Ranking nanobody variants against RimI

The target is RimI, the acetylase of ribosomal protein S18, or one domain of it. Its sequence is: MEIRPATHDDRDRIREVARETWHDTYDELEAETIDATIDEWYGDDALETAMTKPGTAFLVAEREKEVVGFTHGVVTEEEGDILRLSVHPDYQDEGIGTALYERLREDLQDFNMERMRAIDLASNEEGKGFYEHHGFEVTGEDTVEIGDEERTEVVYTLEL

The site spans the target's N-terminal strand, the loop around Pro54, the strands carrying Ala57 and Val75, and the helix bearing Leu104 and Phe111.

The binder is a nanobody that initially has no reliable placement on the target. Its starting sequence is: EVQLVESGGGLVQPGGSLRLSCAASGFNIGIYWMSWVRQAPGKGLEWVAVINHDSEYIDYVDSVKGRFTISRDNAKKSLYLQMNSLRAEDTAVYYCARMGAWFRERFVEFAVRGQGTLVTVSS

Folding the sequences together gives this model.
């Protein structure tokens, strides 16, 4: 398995991984709402911006020439924020999420950054378990609009 | 083991040109963002230019825009900096850097791995 920067050619597969992960994770969301949100948040232009904007990280996990997971984050002066971390449902529980996270963390530690954060929907119980297992603590809440509804996001923080 | 070897520096008069090269080994350069950085005498590291893995994103510090061109040849595992219209303030040791998972200009101080190549612009 290789962790590498995402490239322009990965866009369709990243969107597929995101779509299948959302359908597996968010039983409380209508299927049509999920598909519309994925088409918006993971559209070609949105992904291109995320891959080319300074201050970002966009990594994929590749197994046997297939992308099976990805992560997207941004840095500020003192911290790196994980905005998205997804592993395709068929490949979960194989350490792929940990490998993506550790690659982001190791670089931030090498850069002497003070902290990491992760932002995730409050309804994502697997995400909560993942971040708490890695020593993150809940430090805040925010909101995001999905479909016509506001949803609660949780902010997890790890001191580095 | 990751290695980056810079070359092509030298003494040049103002208005002259130089082409710097960086030979990469121990990793697949073709999937990484790469940068040139420089250190003028008595100063800290300054980010000069960045290029992404497929050359679709390129950016420069304002002071070199229009004069410097970053490029890469992934098949030759090489990074280049074409420097034209050189000025005295371009005098520095130049380093290539493999960017990590995150790109920001202040992170270049942790990405430098080679000894650099000296460029001196003097009449």
């Amino acid at each position: 398995m290789e962790i590498r920067p995402a490239t322009h050619d990965d866009r369709d597969r990243i969107r597929e991984v995101a779509r299948e992960t959302w359908h597996d994770t968010y039983d409380e969301l209508e299927a049509e709402t999920i598909d519309a949100t994925i088409d918006e948040w993971y559209g070609d232009d949105a992904l291109e911006t995320a891959m080319t904007k300074p201050g970002t990280a966009f990594l994929v996990a590749e197994r046997e020439k297939e992308v099976v997971g990805f992560t997207h984050g941004v840095v500020t002066e003192e911290e790196g924020d994980i905005l998205r971390l997804s592993v395709h449902p068929d490949y979960q529980d194989e350490g792929i999420g940990t490998a993506l996270y550790e690659r982001l963390r190791e670089d931030l530690q090498d850069f002497n950054m003070e902290r990491m954060r992760a932002i995730d929907l409050a309804s994502n119980e697997e995400g909560k378990g993942f971040y708490e297992h890695h020593g993150f603590e809940v430090t805040g809440e925010d909101t995001v609009e999905i479909g016509d509804e506001e949803r609660t996001e949780v902010v997890y923080t790890l001191e580095l | 083991e990751v290695q980056l070897v810079e070359s092509g520096g030298g003494l040049v008069q103002p208005g002259g040109s130089l082409r710097l090269s960086c030979a990469a080994s121990g990793f697949n350069i073709g999937i990484y963002w790469m940068s040139w950085v420089r250190q003028a005498p008595g100063k800290g590291l300054e980010w000069v230019a960045v290029i992404n893995h497929d050359s679709e994103y390129i950016d420069y510090v304002d002071s070199v825009k229009g004069r410097f061109t970053i490029s890469r040849d992934n098949a030759k595992k090489s990074l280049y900096l074409q420097m034209n219209s050189l000025r005295a303030e371009d005098t520095a040791v130049y380093y290539c850097a493999r960017m990590g998972a995150w790109f920001r200009e202040r992170f270049v101080e942790f990405a430098v791995r080679g000894q650099g190549t000296l460029v001196t612009v003097s009449s």

Numbering is sequential along each chain, and every replacement is in the binder. All outcomes come from scoring predicted structures, so neither structures nor outcomes are measured.

Step 1 makes p.Ile31Tyr in CDR1, where the isoleucine has no contacts that can be trusted. Predicted affinity rises, and the variant becomes the running best. Tyr31 lies against target Arg4, Pro5 and Thr7, suggesting that a broad ring suits this N-terminal stretch.

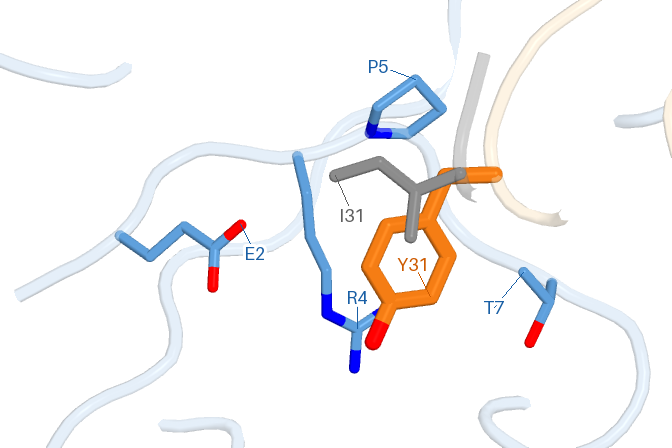
The p.Ile31Tyr replacement, with the old side chain in gray, the new one in orange, and target Glu2, Arg4, Pro5 and Thr7 in blue. Dashes in these pictures mark polar contacts in a single prediction; the text follows the consensus of the predictions, so the two can differ.

Step 2 tries p.Trp102Ile in CDR3. The tryptophan sits between the target's strands (Ala57, Gly73, Val74, Val75) and helix (Leu104, Asp107, Leu108, Phe111). Predicted affinity falls sharply. The binder loses its reliable placement, probably because isoleucine, though hydrophobic, is too small to span this pocket.

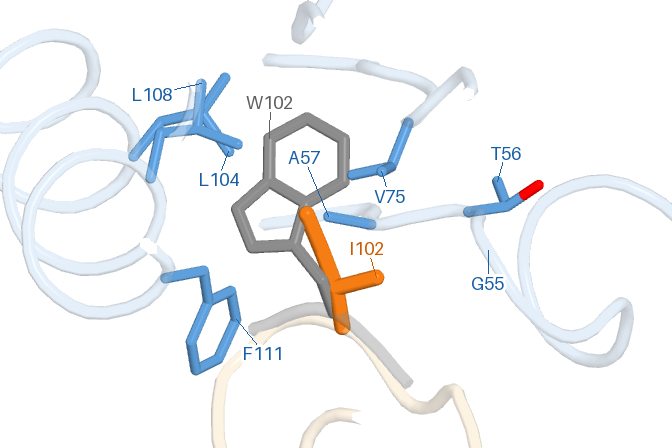
The p.Trp102Ile replacement among target Ala57, Val75, Leu104, Leu108 and Phe111.

Step 3, p.Trp102Ser, exchanges the same pocket tryptophan for a small polar residue. The variant is predicted to bind far more weakly. Its position is uncertain, and serine presumably leaves the largely nonpolar pocket unfilled.

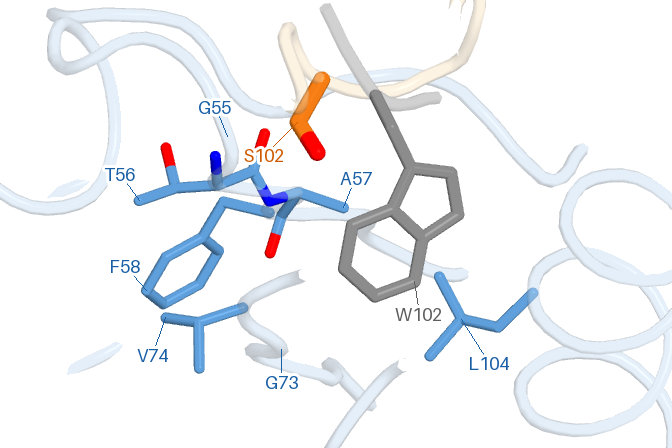
The p.Trp102Ser variant laid onto the earlier pose, near target Ala57, Gly73, Val74 and Leu104.

Step 4 applies p.Tyr31Leu to the ring that meets target Arg4, Pro5 and Thr7. The result is far inferior by the score. As with isoleucine here, no dependable complex emerges, which suggests that a branched aliphatic group cannot stand in for the ring.

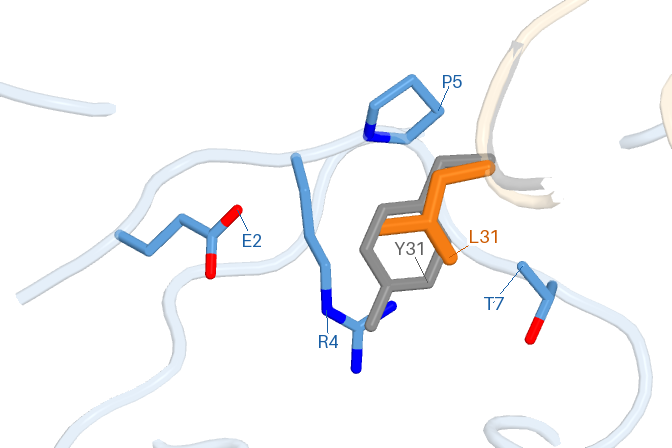
The p.Tyr31Leu variant laid onto the earlier pose, beside target Glu2, Arg4, Pro5 and Thr7.

Step 5 moves to CDR2 with p.Tyr57Thr, where the tyrosine rests on target Pro54. This is predicted to diminish binding. Thr57 keeps no consistent contact with the target and is probably too short to reach the proline.

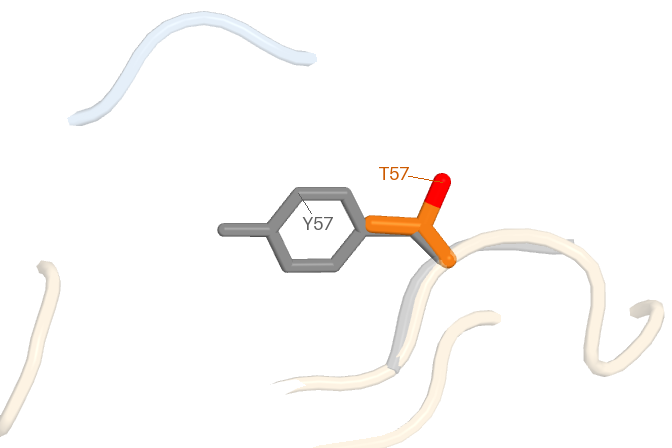
The p.Tyr57Thr replacement, with the old binder laid onto the new pose and no target residue close enough to draw.

Step 6 combines p.Trp33Tyr + p.Phe107Gly. In CDR1, Trp33 touches target Thr52 and Pro54, while in CDR3, Phe107 covers target Val75, Phe111 and Met113. The variant is expected to be a much weaker binder. It cannot be placed reliably, perhaps because both replacements remove nonpolar surface, though their shares cannot be separated.

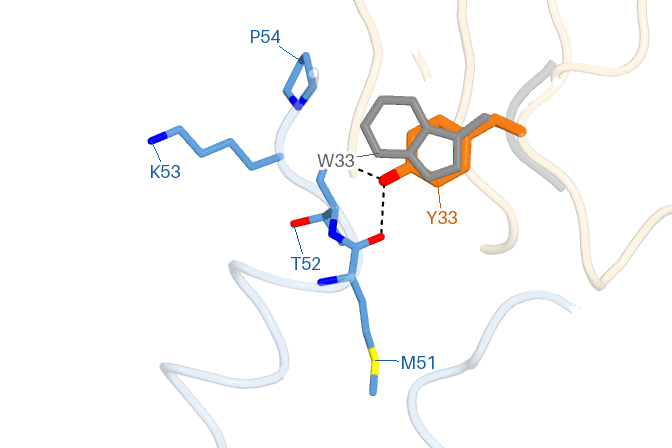
The p.Trp33Tyr replacement near target Met51, Thr52, Lys53 and Pro54.

Step 7 makes p.Tyr31Leu + p.Tyr32Leu. Both tyrosines touch target Pro5, and the first also meets target Arg4 and Thr7. Predicted affinity falls steeply, and the placement is again uncertain. Leu31 alone has a similar effect, so this says little about binder position 32.

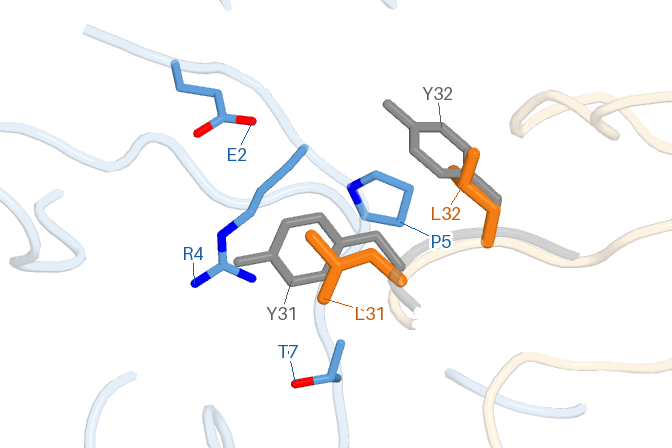
The p.Tyr31Leu + p.Tyr32Leu variant laid onto the earlier pose, beside target Glu2, Arg4, Pro5 and Thr7.

Step 8 pairs p.Arg104Ala + p.Phe107Gly in CDR3. The arginine touches target Gly55 and hydrogen-bonds to the backbone of target Val75, while the phenylalanine meets target Val75, Phe111 and Met113. The pair is inferior by the score. No trustworthy arrangement remains, plausibly because such small residues give up packing and glycine loosens the loop.

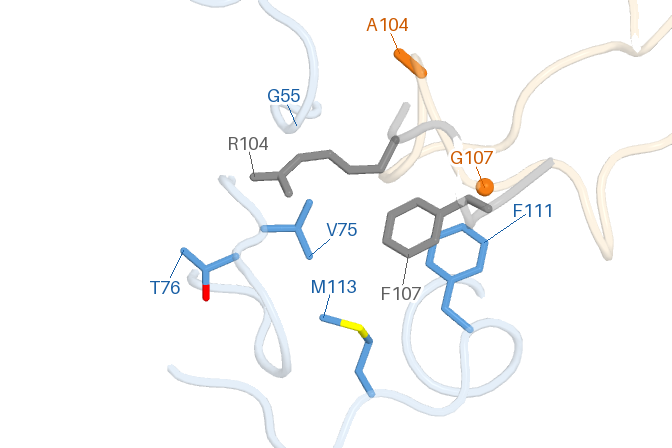
The p.Arg104Ala + p.Phe107Gly variant laid onto the earlier pose, near target Gly55, Val75, Phe111 and Met113.

Step 9 pairs p.Arg104Val + p.Phe107Met, changing the same residues against target Gly55, Val75, Phe111 and Met113. The variant is predicted to bind more tightly, and both replacements join Tyr31 in the running best. Val104 touches target Gly55 and Val75, and Met107 lies against target Phe111 and Met113. Binder Arg106 gains contact with target Phe111 and a hydrogen bond to the backbone of target Thr76, while binder Trp102 loses that phenylalanine. Medium-sized nonpolar side chains appear to suit this patch, but neither earns the credit alone.

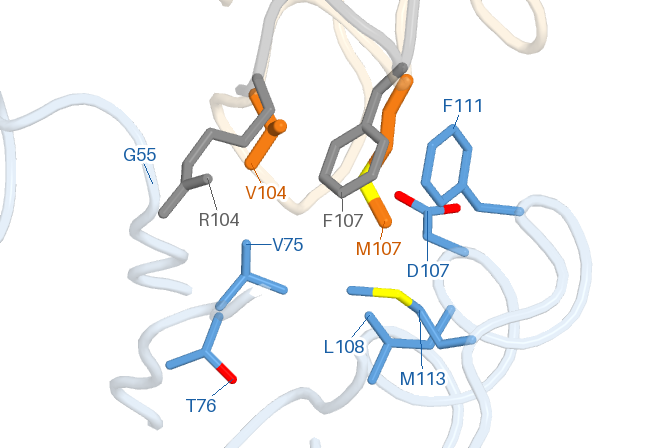
The p.Arg104Val + p.Phe107Met replacements near target Gly55, Val75, Thr76, Phe111 and Met113.

Step 10 tests p.His53Lys in CDR2, where the histidine contacts target Thr7. It is predicted to diminish binding greatly. The complex becomes uncertain, and a flexible, charged chain may fit here less well than a ring.

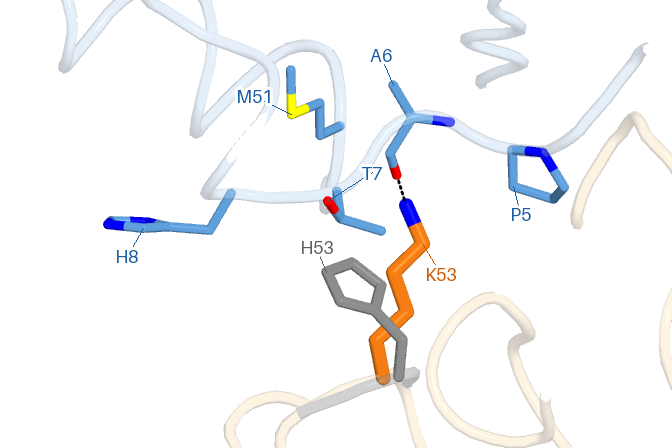
The p.His53Lys replacement near target Pro5, Thr7, His8 and Met51.

Step 11 makes p.Tyr31Lys, with the tyrosine now resting on target Arg4 and Thr7. Predicted affinity falls. Lys31 puts a positive charge near target Arg4, so repulsion probably adds to the loss of ring packing. Elsewhere, binder Phe110 loses contact with target Asp110.

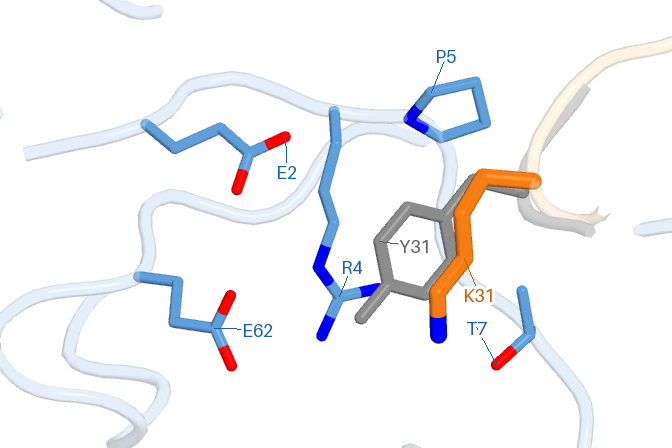
The p.Tyr31Lys replacement beside target Glu2, Arg4, Pro5, Thr7 and Glu62.

Step 12 combines p.Trp102Phe + p.Met107Leu. The tryptophan fills its pocket and hydrogen-bonds to the backbone of target Leu104, and the methionine touches target Phe111 and Met113. A weaker binder is expected. Phe102 stays in the pocket, its backbone bonding to target Asp107, but the tryptophan's hydrogen bond is gone. Leu107 reaches only target Phe111, and binder Val104 loses target Gly55 and Val75. Either replacement could be responsible.

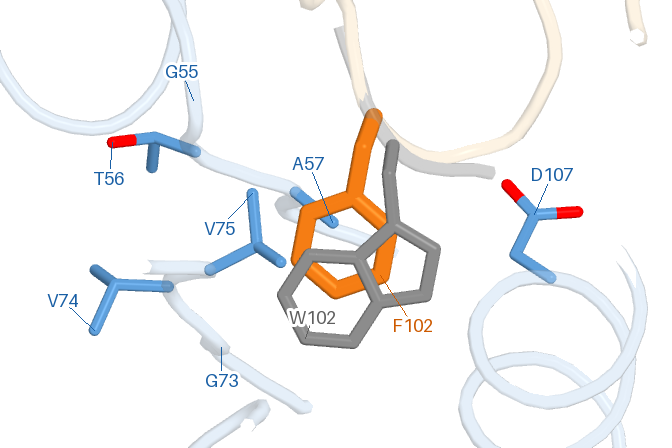
The p.Trp102Phe replacement among target Thr56, Ala57, Gly73, Val75 and Asp107.

Step 13 makes p.Trp102Tyr alone, replacing the same pocket ring that bonds to target Leu104. Predicted affinity rises sharply, making this the running best. Tyr102 keeps most of the pocket contacts and adds target Gly55 and Thr56. Binder Tyr31 gains a hydrogen bond to target Glu2 and contact with target Pro5, and binder Asp54 no longer lies near the like charge of target Glu48. Binder Tyr32 and His53 lose target Pro5 and Thr7, respectively. The smaller ring may let the whole binder seat better, though the contacts show no specific role for its hydroxyl.

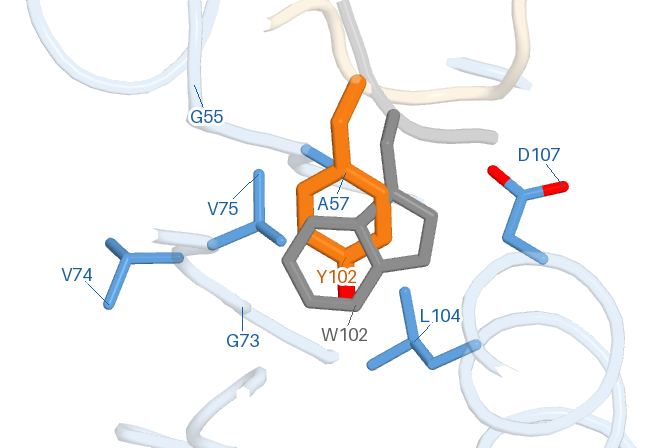
The p.Trp102Tyr replacement among target Gly55, Ala57, Val75, Leu104 and Asp107.

Step 14 tries p.Tyr102Leu on the ring now lodged between the target's strands and helix. The variant is predicted to bind much more weakly. It has no dependable placement, echoing isoleucine and serine and suggesting that the pocket needs an aromatic shape.

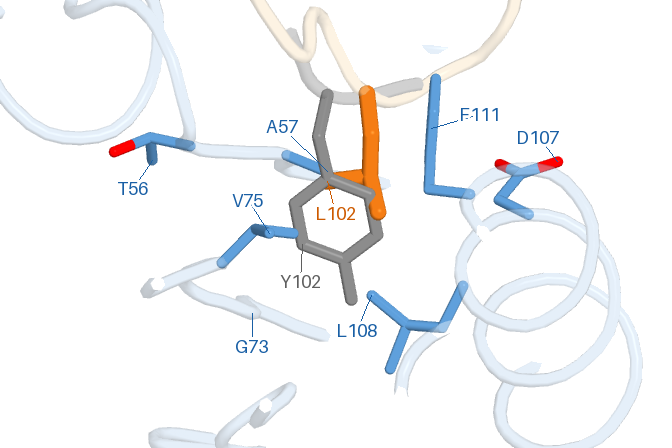
The p.Tyr102Leu replacement among target Ala57, Val75, Asp107, Leu108 and Phe111.

Step 15 introduces p.His53Trp, where the histidine now touches target Pro5. Predicted affinity is essentially unchanged, and the running best keeps histidine. Trp53 meets the same proline, so the larger ring seems to be tolerated without adding anything.

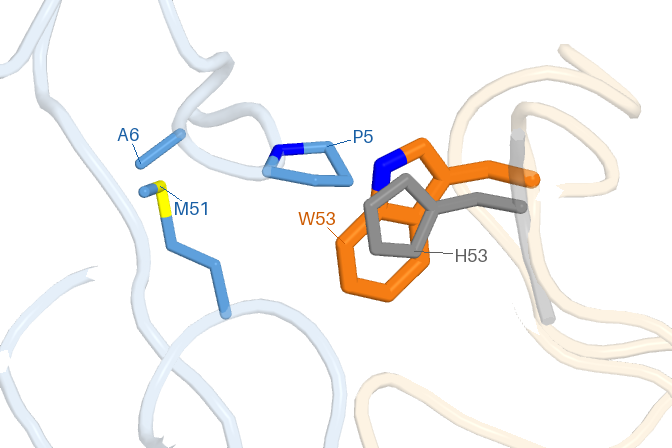
The p.His53Trp replacement near target Pro5, Ala6 and Met51.

Step 16 makes p.Tyr32Glu in CDR1, where the tyrosine only grazes target Arg103. The result is inferior by the score, even though Glu32 forms a salt bridge with that arginine. Binder Arg98 also comes near target Arg103, and this repulsion, or the cost of stripping water from glutamate, may outweigh the bridge.

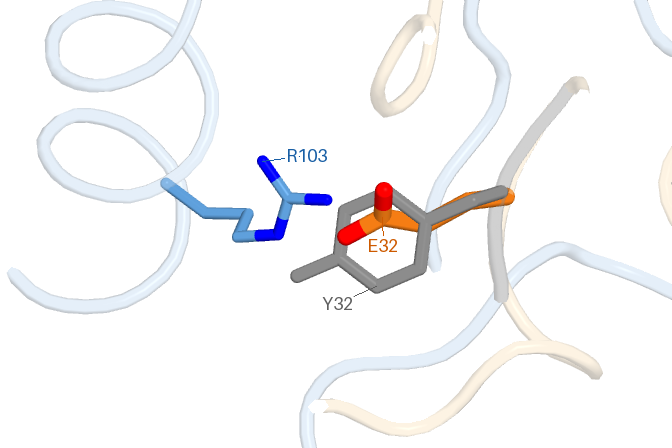
The p.Tyr32Glu replacement beside target Arg103.

Step 17 combines p.Trp33Thr + p.Arg106Lys. The tryptophan lies against target Lys53 and Pro54, and the arginine hydrogen-bonds to the backbone of target Glu77, Phe111 and Asn112. Predicted affinity falls a long way. Neither new residue holds a consistent target contact, and binder Tyr31 loses target Glu2. Threonine probably lacks the reach of tryptophan, and lysine the branched hydrogen-bonding head of arginine, but neither effect is isolated.

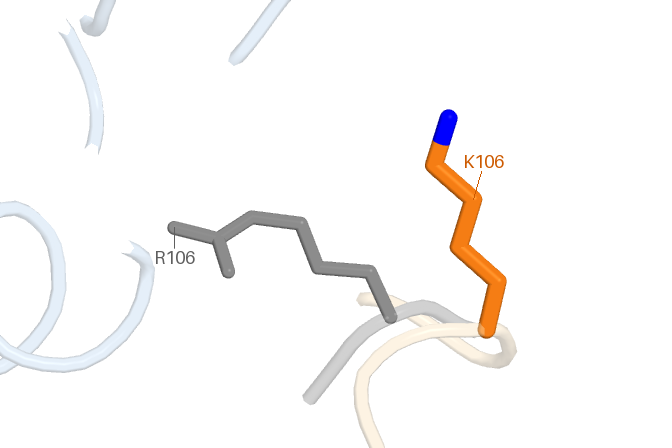
The p.Arg106Lys replacement, with the old binder laid onto the new pose and no target residue close enough to draw.

The overall best is the design from step 13, carrying p.Ile31Tyr + p.Trp102Tyr + p.Arg104Val + p.Phe107Met. It is predicted to bind far more tightly than the start, with a confidently modelled interface. Its sequence is: EVQLVESGGGLVQPGGSLRLSCAASGFNIGYYWMSWVRQAPGKGLEWVAVINHDSEYIDYVDSVKGRFTISRDNAKKSLYLQMNSLRAEDTAVYYCARMGAYFVERMVEFAVRGQGTLVTVSS

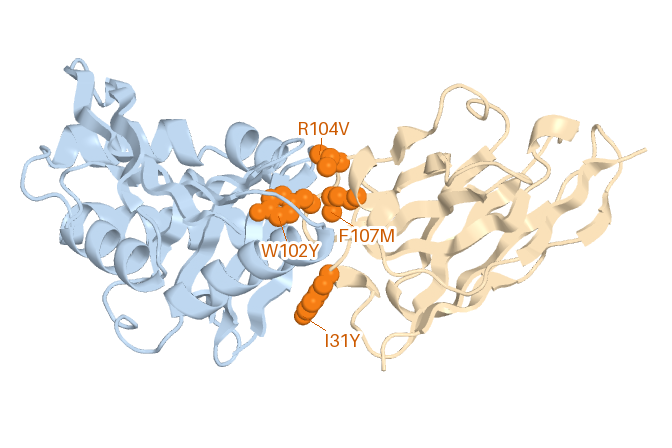
The whole final complex, with the target in pale blue, the binder in pale orange and side chains that differ from the start as orange spheres.

For this target, the predictions favor an aromatic residue at binder position 102, best of all tyrosine, filling the pocket between strands and helix. On either side, the backbones of binder Ala101 and Phe103 hydrogen-bond to target Asp107 and Gly55, respectively. Medium-sized nonpolar residues at binder positions 104 and 107, favored as a pair, cover target Val75 and Phe111, while binder Arg106 engages the nearby target backbone.

Outside CDR3, the predictions favor rings: binder Tyr31 and a histidine or tryptophan at binder position 53 near target Pro5, and binder Trp33 and Tyr57 against target Pro54. Support for binder Trp33 and Arg106 rests on their contacts and on paired replacements only. The binder choices to avoid are small or aliphatic residues at 102, branched aliphatic residues at 31, lysine at 31 or 53, a short side chain at 57, glutamate at 32 despite its salt bridge, and trimming 104 and 107 together to alanine and glycine.